A surface that mixes exposed hydrocarbon with charged groups poses a double problem: a binder must cover the nonpolar side chains without leaving nearby charges stripped of water and unpaired. The target here, a DUF433 domain-containing protein from Cyanophyceae, presented a helix bearing aromatic and acidic residues alongside loops bearing arginines.

Target sequence: MQTIVDISTLITQTHGICGGRPRIAGTRTTVQTIAVDFNAGMKPEEIIQQRPHLDLAKVYAALAYYYSNKELIDLEITNYYQDFAHLEASYANR

Starting sequence of the 83-residue minibinder: MSKKERRKAIEKEAKKVVKQGEKVIKELKPYAKDNPDMALMLDMLEHNVDDLKGLSGGEDALAAIKERIEKIDAMLAVIVASQ

Every structure and binding effect described here was predicted by computation, not measured.

At the outset, binder helices 2 and 3 lay against target Y80, F84, L87 and Y91. Binder D43, E46, D50 and D51 paired with target R21, R28 and R51, and the loop between the helices met target Q50. Each candidate was made from the parent sequence, the best design up to that point. Below, residues belong to the binder unless marked as the target's.

L40M/D50Q was predicted to leave the binder holding the target far less tightly. In helix 2, M40 rested on target D83 and L87 as leucine had. The glutamine at position 50 still touched target R28 but, being neutral, gave up the salt bridge. The lost charge was a plausible cause, although neither substitution was tested alone.

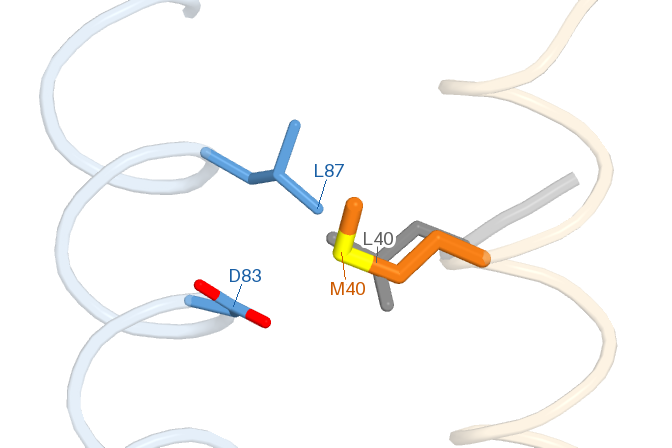
L40M beside target D83 and L87, with the old side chain gray, the new one orange and target residues blue. Each close-up shows one of several predicted models, with close polar atoms joined by dashes; the discussion ignores those that don't recur across predictions.

The D37N/D51E variant was computed to be a much weaker binder than the parent sequence. D37 had touched target L87 and hydrogen-bonded to target Y91, while D51, farther along helix 2, had paired with target R51. No reliable binding geometry emerged. Removing one charge and lengthening one side chain, each conservative on paper, were not tolerated together.

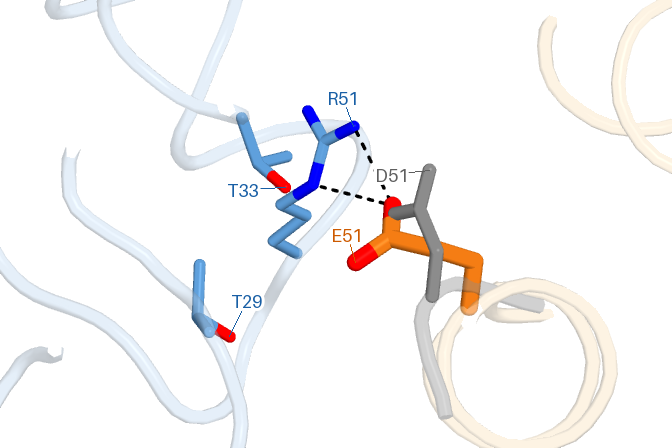
D51E with target T29, T33 and R51.

The D37M variant bound the target far worse in the prediction, and could not be placed with confidence. Methionine cannot reproduce the carboxylate's hydrogen bond to target Y91, so this position seemed to need a short, acidic side chain.

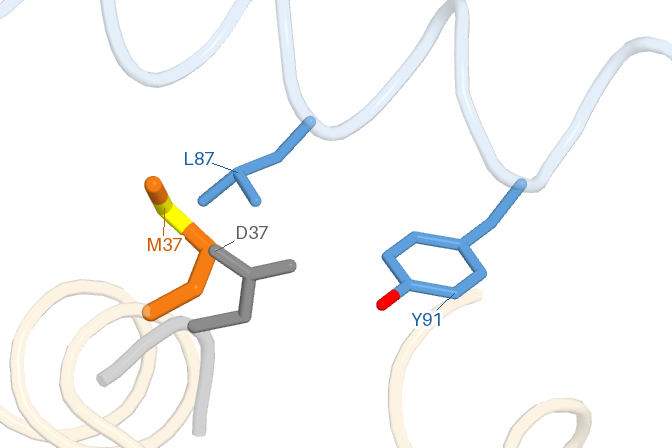
D37M laid onto the earlier design's pose, with target L87 and Y91.

By computation, L40K left the binder holding the target more tightly. Lysine kept leucine's packing against target D83 and L87 and added a salt bridge to that aspartate. Its hydrocarbon stem and charged tip apparently suited a spot where nonpolar and acidic surface met. Neighboring M41 and M44 gained contacts, though S56 lost its hold on target Q50 and P52. This candidate became the parent sequence.

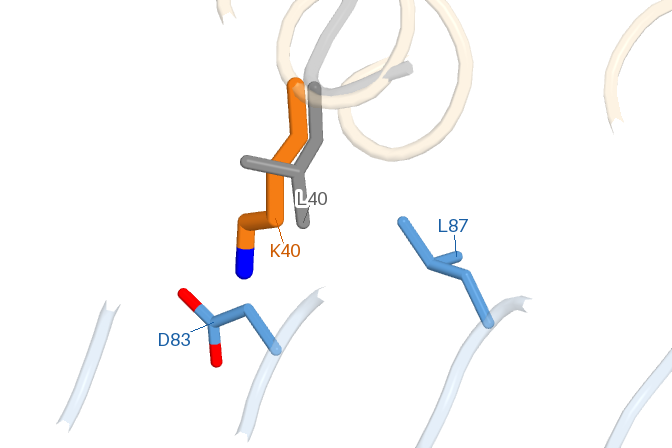
L40K with target D83 and L87.

The N48F/L55D/M75K variant was predicted to be a far weaker binder than the parent sequence. N48 in helix 2 had hydrogen-bonded to target Y80, L55 in the loop had lain against target Q50 and R51, and M75 in helix 3 had covered target F84. Putting charges at two packing positions while removing a hydrogen-bonding group was probably costly, but there was no dependable structure to confirm it.

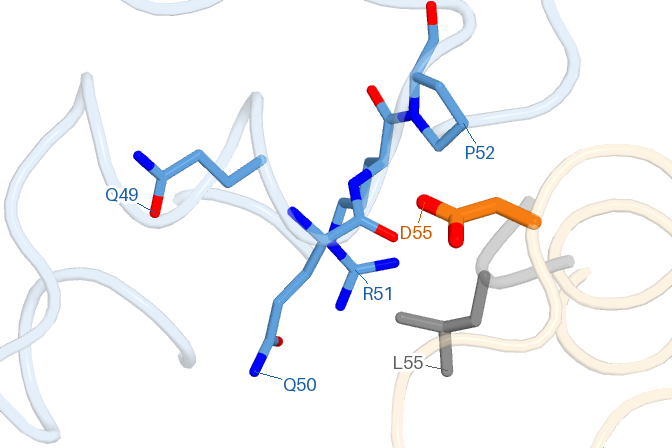
L55D laid onto the earlier design's pose, with target Q49, Q50, R51 and P52.

The E59V/M75H/V78Y variant bound far worse, as modelled. V59 lost the glutamate's contacts with target Q49. Positions 75 and 78 in helix 3 both left target F84 for target L87, which D37 and K40 no longer touched. The pattern suggested a shifted interface, though no single substitution could be blamed.

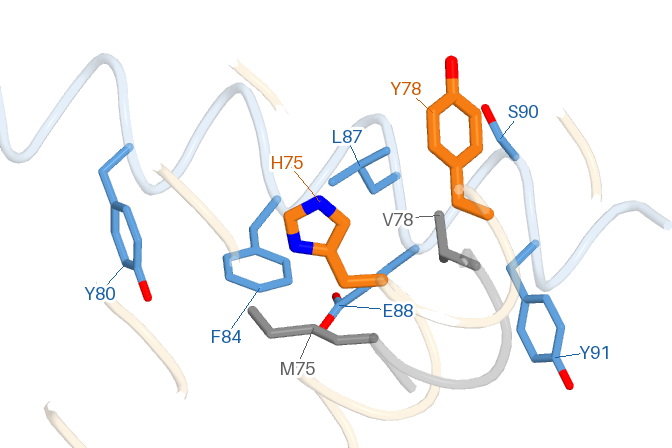
V78Y and M75H with target residues including F84, L87, E88 and Y91.

H47E/A74H/V78K was expected to loosen binding greatly. H47 had rested on target Y80, A74 had grazed target F84, and V78 had packed against target F84 and E88. Two new charges and added bulk may have been ill suited to this aromatic surface, but the variant's placement was too uncertain to tell.

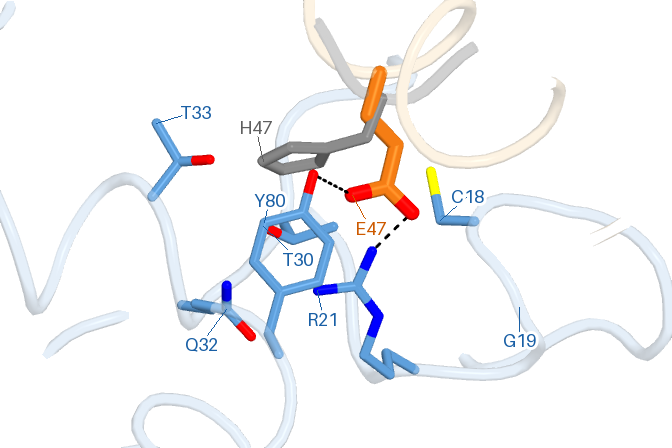
H47E with target residues including R21, T30, Q32 and Y80.

The M44Q/A61R variant was a much weaker predicted binder than the parent sequence, with no well-defined complex. M44 had nestled among target Y80, D83, F84 and L87, and A61 had sat against target Q50. A polar amide in the nonpolar patch, a long arginine in place of a methyl group, or both could have been responsible.

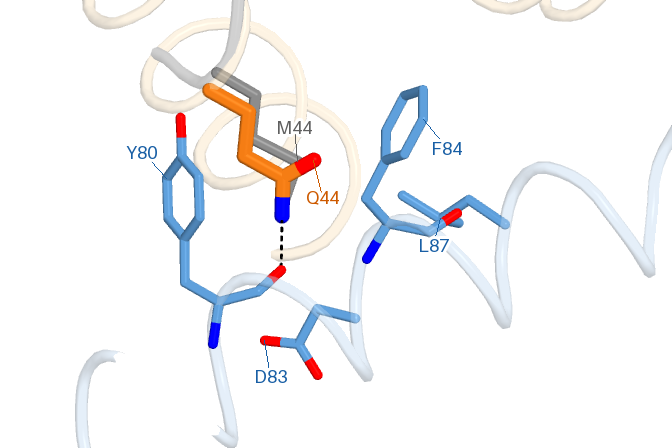
M44Q with target Y80, D83, F84 and L87.

The D37Y/D50Y variant was computed to bind far worse, again without a trustworthy geometry. D37 had touched target L87, and D50 had formed a salt bridge with target R28. The result agreed with the earlier losses in candidates lacking either aspartate.

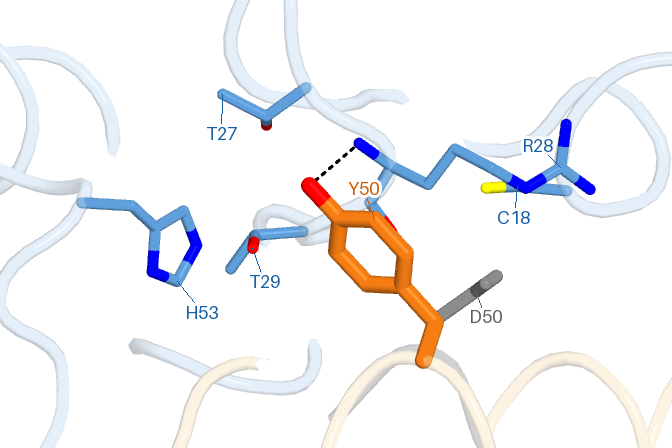
D50Y with target C18, T27, R28, T29 and H53.

In the model, G58Y left the binder holding the target less tightly. The loop glycine had skimmed target Q49, Q50 and P52, whereas tyrosine found no lasting partner. S56 regained its contacts, but E59 lost its backbone hydrogen bond and packing with target Q49. Glycine's conformational freedom may have helped the loop to fit.

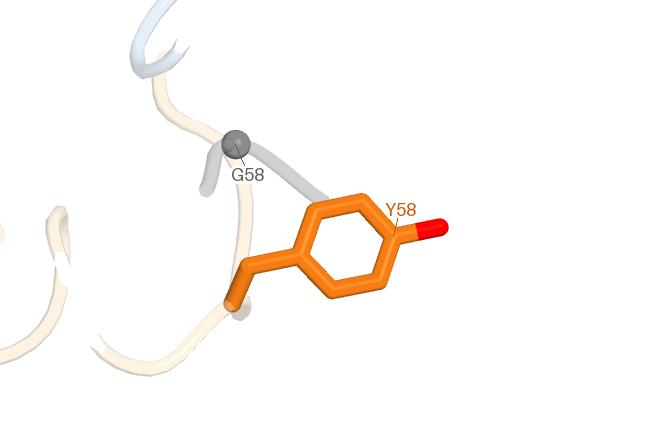
G58Y, with the old binder laid onto the new pose and no target residue near enough to draw.

The V78S variant was predicted to be a far weaker binder than the parent sequence. Valine had packed against target F84 and E88, while serine lay against target L87 and Y91, and K40 lost touch with target L87. This single substitution suggested that a compact nonpolar group helped to seat helix 3, consistent with the candidates carrying tyrosine or lysine here.

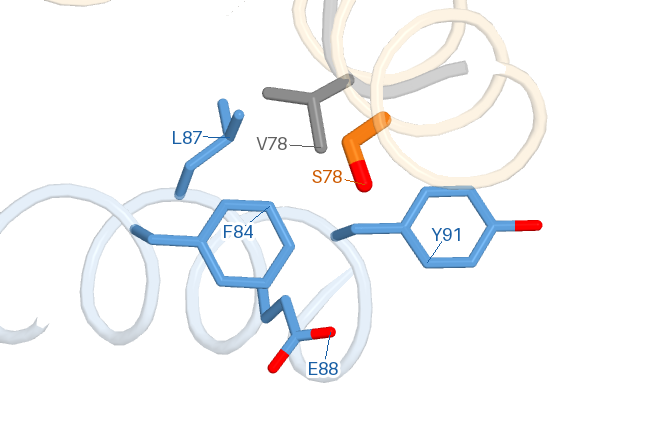
V78S with target F84, L87, E88 and Y91.

The A74R variant bound about as well as the parent sequence in the prediction, and was set aside. Where alanine had only brushed target F84, arginine packed against it and formed a salt bridge with target E88. Loop contacts were both gained and lost. An exposed ion pair may repay little more than the cost of displacing its water.

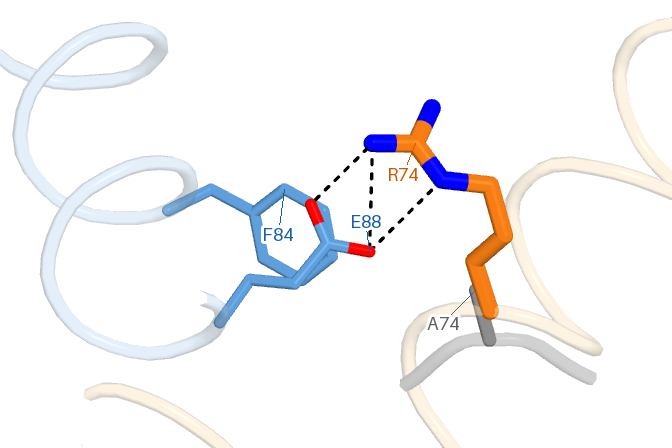
A74R with target F84 and E88.

A64P left predicted binding about as tight as before and was not kept. Both residues at this helix 3 position made only glancing contact with target Q50. Elsewhere, K71 gained target F84 as V78 traded it for target Y91, with no evident net effect.

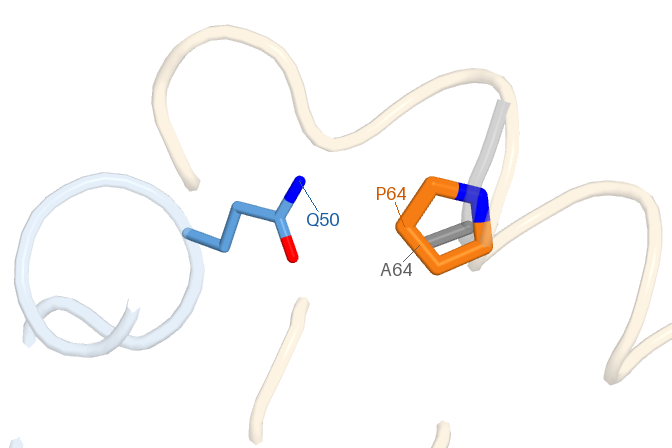
A64P with target Q50.

The M41L/N48E variant was computed to be a stronger binder than the parent sequence, which it replaced. Methionine had packed against target L87 alone, but leucine reached target F84 too. E48 preserved the hydrogen bond to target Y80. H47 gained contact with target T30 and S56 recovered its partners, while M44, G54 and E59 each gave something up. Fuller nonpolar coverage or a charged hydrogen-bond acceptor could have helped, but the two were not separated.

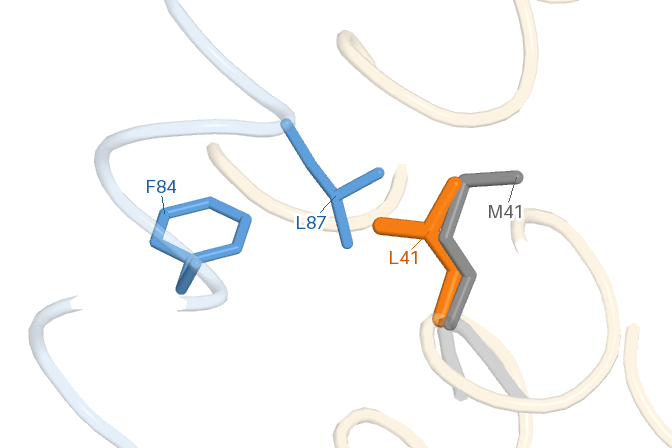
M41L with target F84 and L87.

The A61L/K71D variant was modelled as binding worse. In helix 3, L61 still met target Q50, but the neighboring D60 lost its backbone hydrogen bond to that residue. D71 gave up lysine's light contact with target Y81. Crowding at position 61 or an acid near the aromatic patch might have explained the decline.

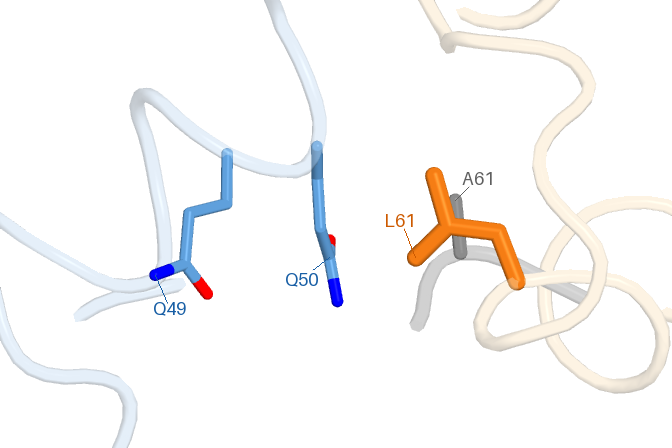
A61L with target Q49 and Q50.

L55V/S82K was predicted to leave the binder attached far less tightly. The shorter valine scarcely reached target R51, against which leucine had packed. At the end of helix 3, K82 lost serine's contact with target Y91 and brought a positive charge near target R94. Poorer packing and repulsion were both plausible penalties.

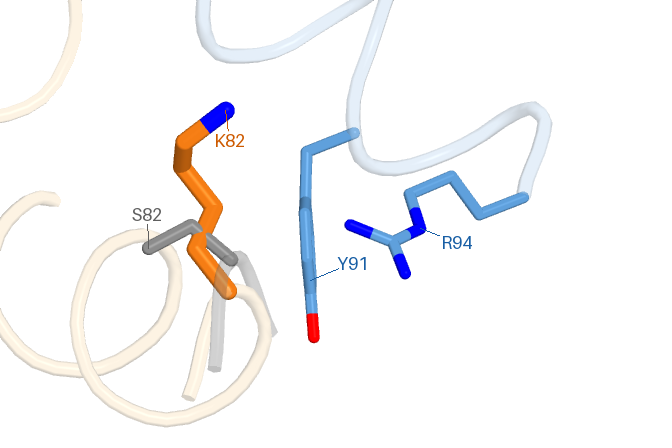
S82K with target Y91 and R94.

The D60P variant was little different from the parent sequence in computed binding, and was not adopted. The hydrogen bond from this early helix 3 position to target Q50 survived, presumably because it did not rely on the aspartate side chain.

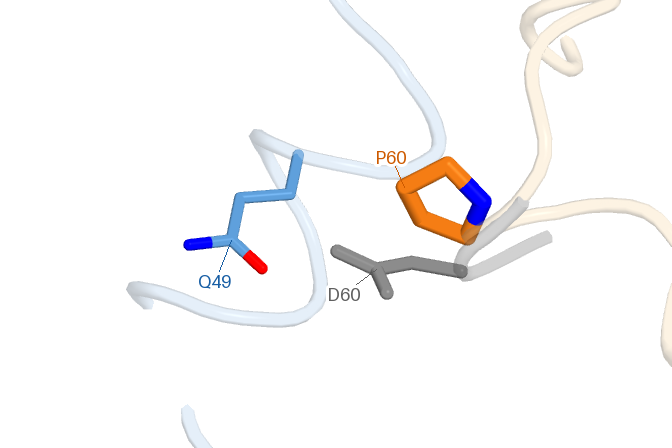
D60P with target Q49.

The D60P/K71F/A74R variant bound better in the prediction and became the parent sequence. P60 kept the backbone hydrogen bond and added packing against target Q49. F71 lay against target Y81 and F84, where lysine had hardly reached the tyrosine, and R74 retained contact with target F84 while pairing with target E88. H47 exchanged packing on target Y80 for new contacts with target R21, T30 and Q32. Since D60P alone had changed little, as had A74R in an earlier parent sequence, the new aromatic packing was an attractive explanation. K71F was never tested alone, however, and the substitutions may have cooperated.

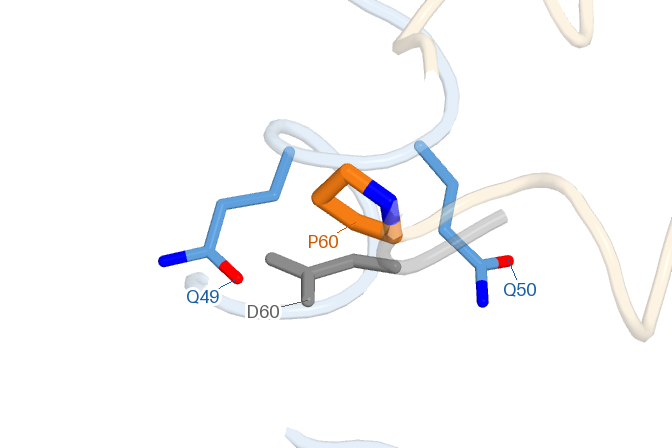
D60P with target Q49 and Q50.

This candidate was the best overall. It carried L40K/M41L/N48E/D60P/K71F/A74R and was predicted to bind far better than the starting design.

Final sequence: MSKKERRKAIEKEAKKVVKQGEKVIKELKPYAKDNPDMAKLLDMLEHEVDDLKGLSGGEPALAAIKERIEFIDRMLAVIVASQ

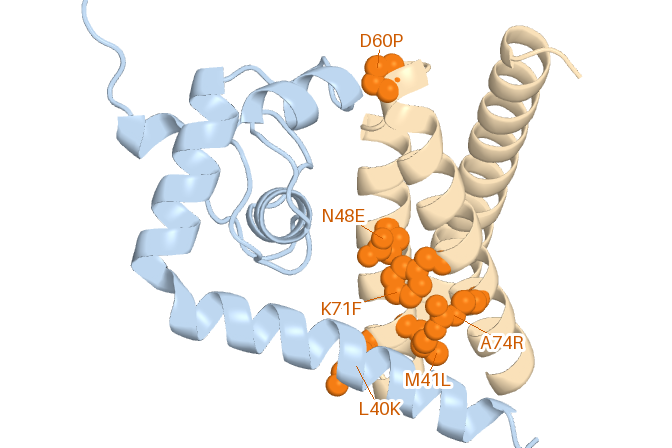
The final complex, with the target pale blue, the binder pale orange and side chains that differ from the start as orange spheres.

Taken together, the predictions favored a nonpolar face over the target's aromatic helix, with L41, M44, F71, M75 and a compact V78 gathered around target F84. Around this face they favored complementary charges: acids at 43, 46, 50 and 51 for target R21, R28 and R51, and lysine at 40 for target D83. Arginine at 74 was accommodated beside target E88 but offered no clear gain alone. D37, H47 and E48 supplied hydrogen bonds to the target's tyrosines, while the loop region contributed L55 packing against target R51 and backbone hydrogen bonds to target Q50.

The clearest things to avoid, from single substitutions, were methionine in place of D37, serine in place of V78 and a bulky ring in place of G58. Less directly, the predictions for combined substitutions argued against neutralizing D50, putting polar or charged groups at 44, 55 or 75, and placing a positive charge near target R94.